# Editing a nanobody against TsaE

The target was the tRNA threonylcarbamoyladenosine biosynthesis protein TsaE from the Patescibacteria group.

Target sequence: MEFITKSASETKSLGEKIAVDLAISHQPLVIALTGNLGSGKTTFVQGFAKGLGLKARIISPTFILMRKYGENFYHVDLYRLEGNIESEVRNLGIEDIWKDPKNIVVIEWAEKIKKMIPKSAQWIKFENLGKDERKITINH

Starting nanobody, numbered sequentially along the chain: QVQLQESGGGLVQAGGSLRLSCAVSGITFSDRSLYWYRQAPGKQRELVAIILDDGSAIYADSAKGRFTISRDNTKNTVYLQMDNLKPEDTAVYYCNALEDYRQYWGQGTQVTVSS

This is the structural model for those sequences.
Amino acid sequence: MEFITKSASETKSLGEKIAVDLAISHQPLVIALTGNLGSGKTTFVQGFAKGLGLKARIISPTFILMRKYGENFYHVDLYRLEGNIESEVRNLGIEDIWKDPKNIVVIEWAEKIKKMIPKSAQWIKFENLGKDERKITINH
Amino acid sequence: QVQLQESGGGLVQAGGSLRLSCAVSGITFSDRSLYWYRQAPGKQRELVAIILDDGSAIYADSAKGRFTISRDNTKNTVYLQMDNLKPEDTAVYYCNALEDYRQYWGQGTQVTVSS
Repeated sequence: MEFITKSASETKSLGEKIAVDLAISHQPLVIALTGNLGSGKTTFVQGFAKGLGLKARIISPTFILMRKYGENFYHVDLYRLEGNIESEVRNLGIEDIWKDPKNIVVIEWAEKIKKMIPKSAQWIKFENLGKDERKITINH
Repeated sequence: QVQLQESGGGLVQAGGSLRLSCAVSGITFSDRSLYWYRQAPGKQRELVAIILDDGSAIYADSAKGRFTISRDNTKNTVYLQMDNLKPEDTAVYYCNALEDYRQYWGQGTQVTVSS
């Protein structure tokens, strides 16, 4: 399923609605985001977090790799990881986090660890089409 | 309380058009997004279109170029204009609203597209 968004507001709104729809799904919930810099991933995550009822300001964890919000929401950004990426992800304990059925884990640059991502994960691809347009593809 | 009521469904030949309406009450209509979903026989319910409070719209790829979502804040009504209908558009169409992180659904309206 593909969507074209034409603004940050539209990307946030789509993220919010997807979060509400997925929250009624079976847990655990792993959301694997792919796409280049500026493709709308973090903007989508801001809307997604709003859809879960989180009041916190969502800031990309690019430099600290992972940030927890509330009791069970984790935002991971693998952008800066190079080399032995799977070892670093294991050292962070991320696999144990997404195995817990109460947790919700959103992973930016998830393709870097594709083999580790559970098969039940929701994959979402972001493409920058120029200007403010983004193509957002929701796969299973 | 929050109520959504769809209308405008029916039987139409392929290539035809239908306009769905959804009357919304029990929420502040003008400050929120509204949604159309559909559920084909034996399939999961899927998002078709979103209309934001400012009138901008997002479409699933299956609806793009053929469907137009719109709103009338004076009538608290959201519309789905469906053009160039195909047999694969046959489904129950649902209006949806989000209030305080809860989803509210209408009863649905049947759209049947014959070949």

All structures and effects on binding were computed, not measured, and reflect how a structure prediction model judged the interface.

## 1. Y101H

Binder Y101, in CDR3, rested against target loop residue G53. With histidine there, predicted affinity rose, and the variant became the working design. H101 kept the contact and added a hydrogen bond to the backbone of target K50, the likely source of the gain.

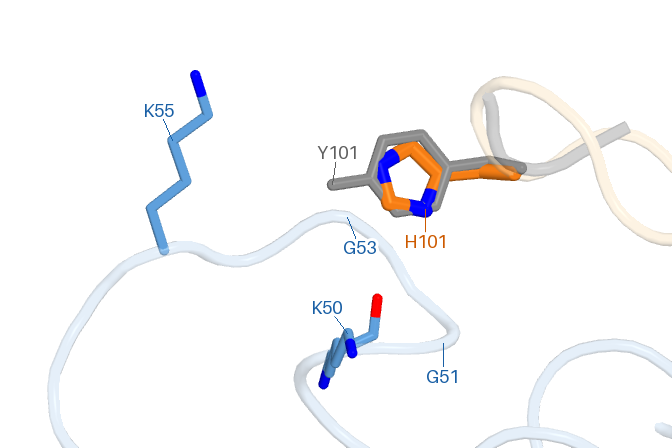
Y101H beside target K50 and G53, with the old side chain gray, the new one orange and target residues blue. Dashes in these pictures mark polar contacts in a single prediction; only those that persist from model to model count as bonds in the text.

## 2. S33Q/L52P/A57Y/I58L

In CDR2, L52 lay against target S9, E10 and S13, I58 met target F3 and E10, and A57 grazed E10. CDR1 residue S33 brushed target S13. The variant was predicted to bind far more weakly and was dropped. It could not be placed reliably on the target. Proline may have distorted CDR2, but no edit was isolated.

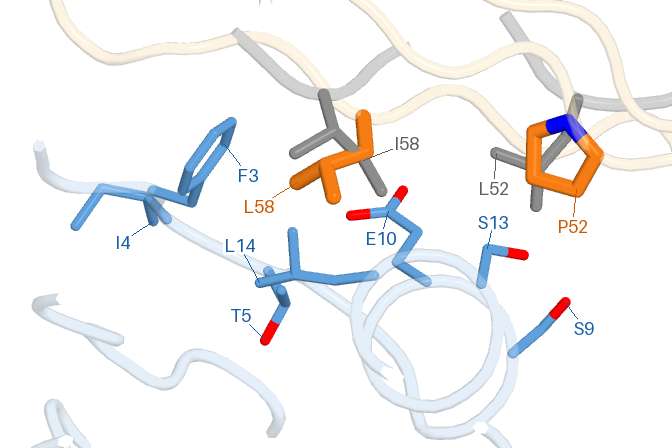
I58L and L52P with target F3, T5, S9, E10 and S13.

## 3. Y35L

The ring of Y35, in CDR1, lay against target K17. Leucine lowered predicted affinity sharply, so tyrosine stayed. No dependable binding geometry emerged, though a shorter, branched side chain plausibly supported the lysine less well than a flat aromatic face.

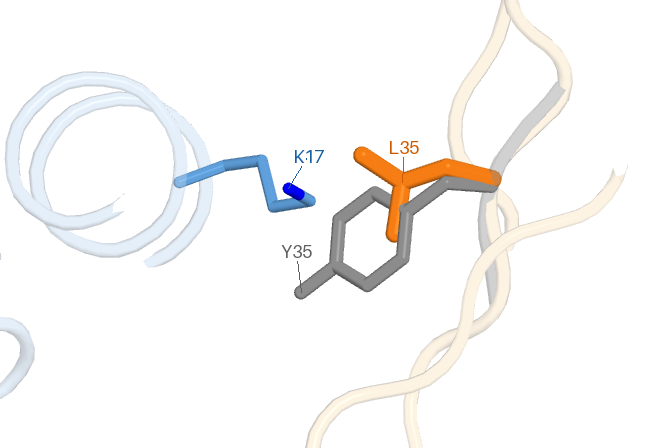
Y35L overlaid on the earlier design's pose, with target K17.

## 4. N96I

CDR3 residue N96 formed a hydrogen bond with target K17. Predicted affinity was much lower with isoleucine, and the edit was rejected. The modelled complex was uncertain, but an isoleucine side chain cannot accept that bond and probably left the lysine's charged tip short of a partner.

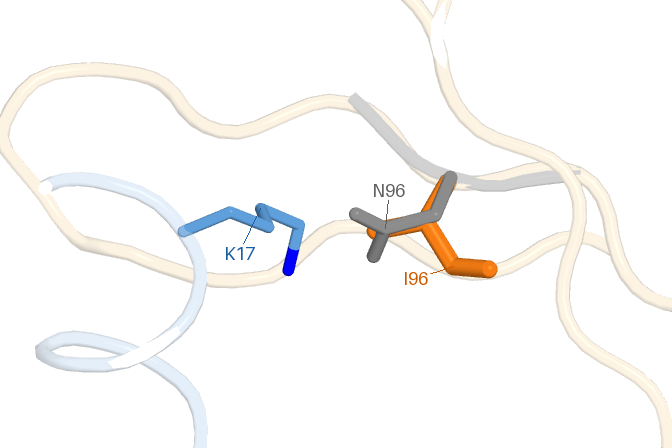
N96I superimposed on the earlier design's pose, beside target K17.

## 5. I58V/Y59H/L98D

In CDR2, I58 contacted target F3 and E10, while Y59 skimmed target strand residues E2 to I4. CDR3 residue L98 covered E16 and V20 on the target helix. Predicted affinity fell steeply, leaving the working design unchanged.

V58 kept its contacts and added target T5, and H59 remained peripheral. D98 exchanged its packing for a salt bridge with target K17. Binder Q103 reached target I24, but the hydrogen bonds from binder Y37 and H101 to target K17 and K50, respectively, disappeared, as did binder A60's contact with target M1. The salt bridge apparently could not repay these combined losses.

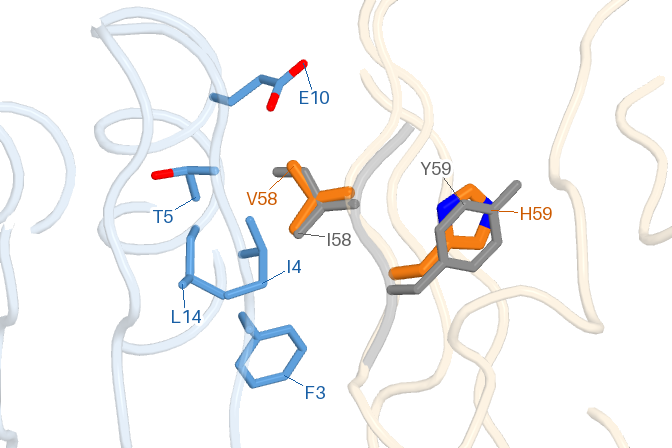
I58V and Y59H near target F3, I4, T5 and E10.

## 6. A57M/I58Y/N96L/L98F

In CDR2, A57 grazed target E10 and I58 met target F3 and E10. In CDR3, N96 bonded to target K17 and L98 lay over target E16 and V20. This variant was predicted to bind much more weakly and was discarded. Its position on the target was unresolved. Losing the polar group at binder position 96 may have sufficed, as in variant 4, although the bulkier replacements could also have crowded the interface.

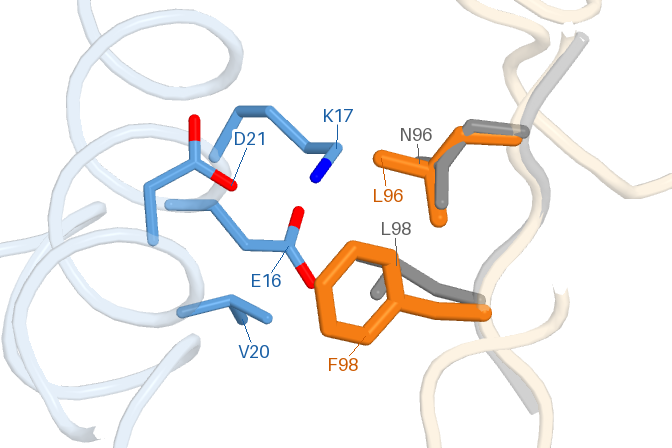
L98F and N96L laid onto the earlier design's pose, with target E16, K17, V20 and D21.

## 7. R32K/S33D/D54G/Q103N

R32 in CDR1 and D54 in CDR2 had no lasting target contact, and CDR1 residue S33 only brushed target S13. Q103, in CDR3, hydrogen-bonded to target K17 and D21 and touched V20. The variant was predicted to bind more tightly, and all four edits were carried forward.

D33 formed a hydrogen bond with target S13, despite the like charge of target E16 nearby. The shorter N103 retained only the K17 bond in this model, while K32 and G54 stayed clear of the target. The new bond may have helped, but its share could not be separated.

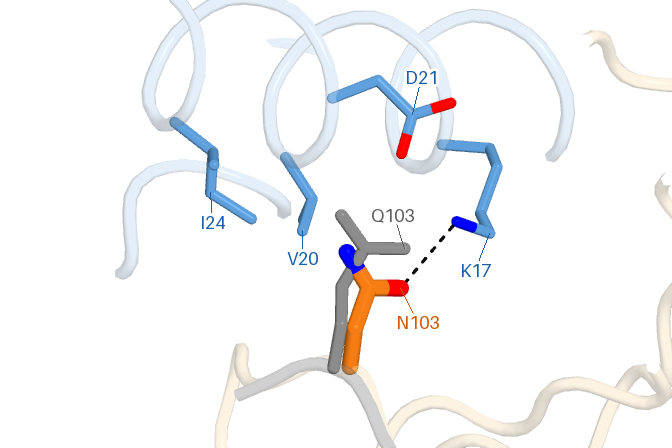
Q103N with target K17, V20, D21 and I24.

## 8. T28I

T28, in CDR1, made no persistent contact with the target. Predicted affinity was essentially unchanged, and threonine was retained. Isoleucine found no partner either, which probably explained the indifference.

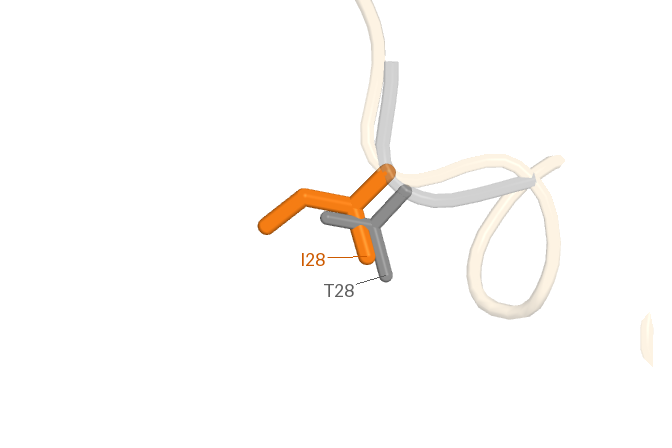
T28I, with no target residue near enough to draw.

## 9. D33S/S56D/A57V/I58L

Binder D33 and S56 hydrogen-bonded to target S13 and E10, respectively. Further along CDR2, A57 made a backbone hydrogen bond with target K6, and I58 sat against target F3, T5 and E10. A large fall in predicted affinity ruled the variant out.

V57 preserved the backbone bond, but S33 lost its hold on S13, and D56 confronted E10 with a like charge. L58 no longer reached F3, and contacts with target M1, S9 and L14 vanished elsewhere. Repulsion and looser packing probably acted together.

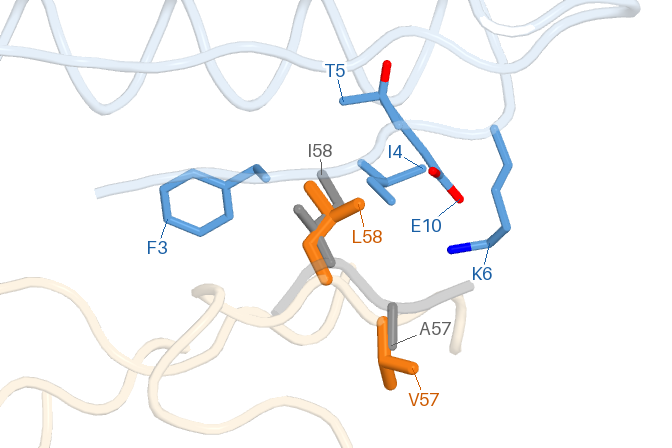
I58L and A57V beside target F3, T5, K6 and E10.

## 10. N103F

N103, in CDR3, shared a hydrogen bond with target K17. The phenylalanine variant was predicted to bind far more weakly and was set aside. Its docking was too uncertain to interpret. Both glutamine and asparagine had bonded to the lysine, suggesting that this position suited a polar amide better than a large nonpolar ring.

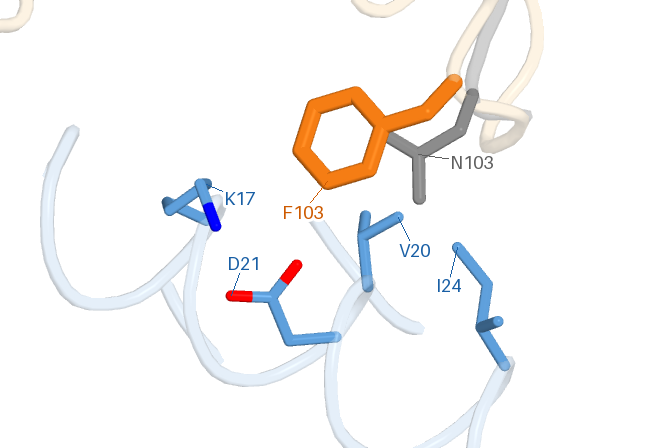
N103F near target K17, V20, D21 and I24.

## 11. L52Q/S56K/I58P

These CDR2 residues converged on target E10: S56 bonded to it, L52 also touched target S9 and S13, and I58 also touched target F3 and T5. Predicted affinity dropped greatly, and none of the edits was kept. The model gave no trustworthy arrangement. Lost nonpolar packing or backbone strain from proline may have outweighed any attraction between the new lysine and E10.

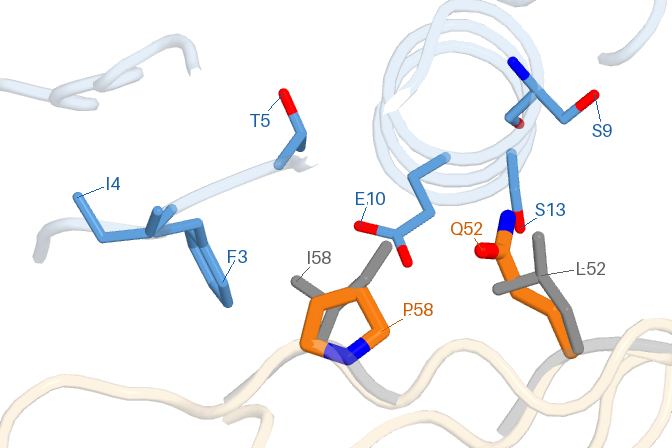
I58P and L52Q overlaid on the earlier design's pose, with target F3, T5, S9, E10 and S13.

## 12. L52V

Binder L52 spanned S9, E10 and S13 on the target helix. With valine, predicted affinity was lower, so leucine remained. V52 made only a glancing contact with S13. Since both side chains are nonpolar, the loss pointed to reach and shape.

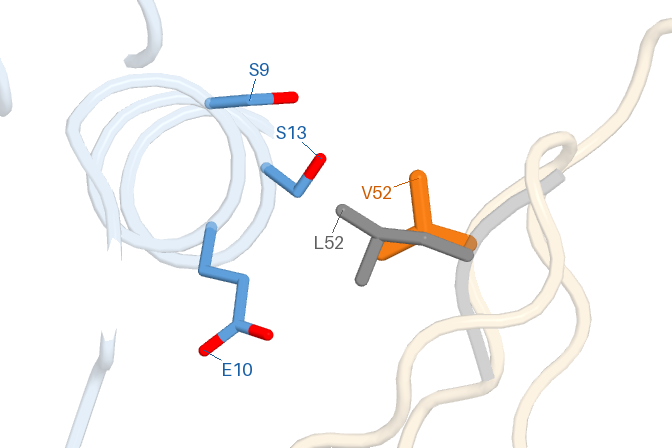
L52V with target S9, E10 and S13.

## 13. D31T/D53P/E99K

D31, D53 and E99, one in each CDR, all lacked stable contacts with the target. Predicted affinity rose, and this variant became the working design. The replacements made no stable contacts either, so the interface did not explain the gain. Reduced negative charge or a stiffer CDR2 might have contributed.

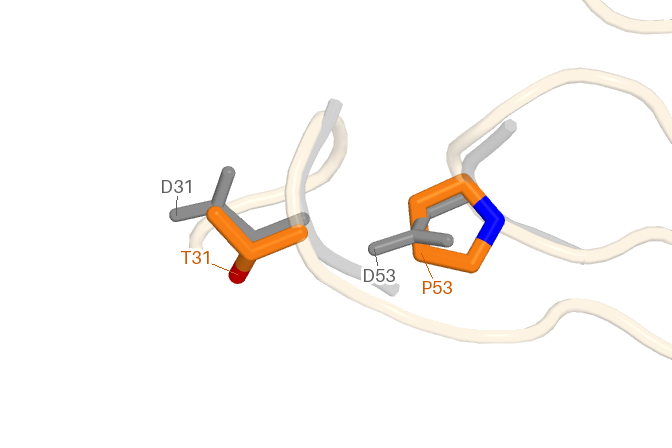
D31T and D53P, with no target residue within drawing distance.

## 14. D100N

CDR3 residue D100 had no regular partner on the target. The variant was predicted to bind about as tightly as the working design and was not adopted. N100 also stayed unengaged, suggesting that removing a negative charge was not helpful everywhere.

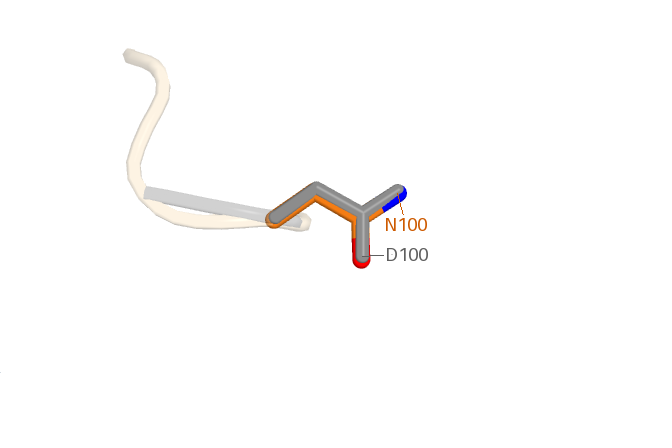
D100N, with no target residue close enough to show.

## 15. D33E/I50F/L52S/N96D

Binder D33 and N96 hydrogen-bonded to target S13 and K17, respectively. In CDR2, I50 touched target L14, and L52 covered target S9, E10 and S13. Predicted affinity was far lower, and the working design stood.

E33 kept the S13 bond, F50 touched S13 as well as L14, and D96 formed a salt bridge with K17. Binder Y37 gained packing against target D21, but S52 lost contact with the helix. That loss was a plausible contributor given variant 12, although the other edits could have added to it.

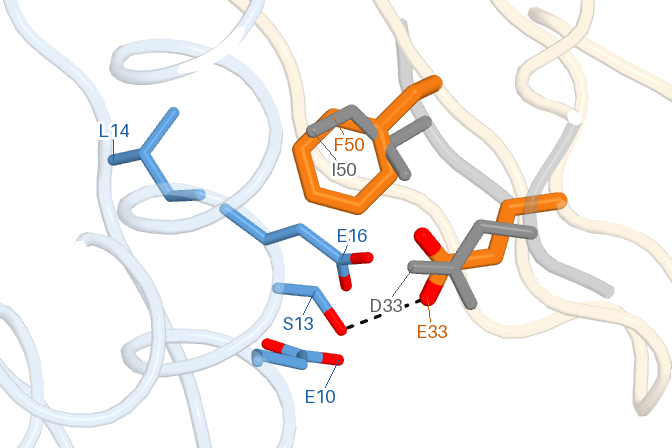
I50F and D33E near target E10, S13, L14 and E16.

## 16. D33N

D33, in CDR1, bonded to target S13 while lying near the negatively charged target E16. Predicted affinity held roughly steady with asparagine, and aspartate was kept. N33 preserved the bond without the like-charge pairing, which suggested that the repulsion had cost little.

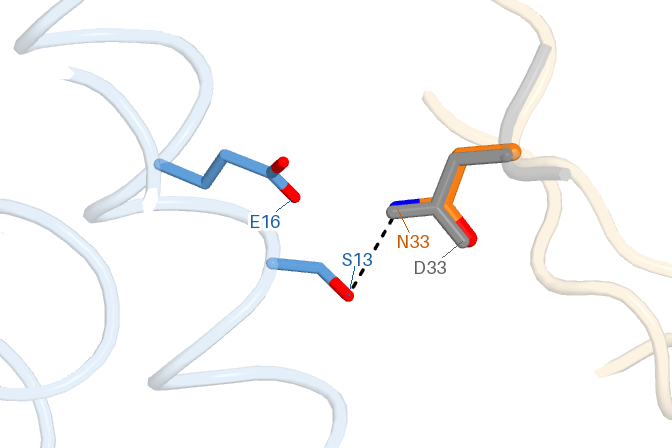
D33N beside target S13 and E16.

## The resulting design and what the target favored

The best design was variant 13, which carried D31T/R32K/S33D/D53P/D54G/E99K/Y101H/Q103N. It was predicted to bind far more tightly than the starting nanobody, with a confidently modelled interface.

Final sequence: QVQLQESGGGLVQAGGSLRLSCAVSGITFSTKDLYWYRQAPGKQRELVAIILPGGSAIYADSAKGRFTISRDNTKNTVYLQMDNLKPEDTAVYYCNALKDHRNYWGQGTQVTVSS

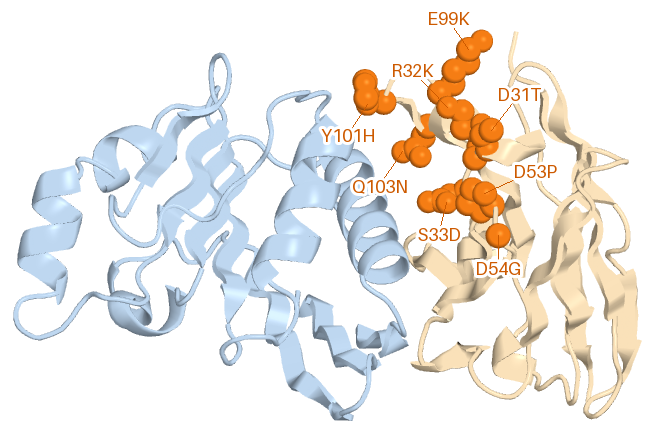
The whole final complex, with the target pale blue, the binder pale orange and side chains that differ from the start as orange spheres.

The predictions favored surrounding target K17 with an aromatic ring at binder position 35 and neutral hydrogen-bonding groups at 37, 96 and 103. Binder Y37 and N103 also bonded to target D21 in the final model. Nonpolar replacements at 96 or 103 were strongly disfavored, and neither variant that added a salt bridge to K17 improved, though both carried other edits.

Nonpolar side chains lined much of the remaining interface: binder I50, L52 and L98 along the target helix, and L47, I58 and A60 around target F3. Among these, only position 52 was tested alone, and it favored leucine's reach over valine. At the edges, the preferred designs offered hydrogen bonds from binder H101 to the target K50 backbone, from binder S56 to target E10, and from aspartate or asparagine at binder position 33 to target S13. With less certainty, because the edits came in groups, the predictions argued against acids at binder positions 56 and 98 and against proline at the contacting positions 52 and 58.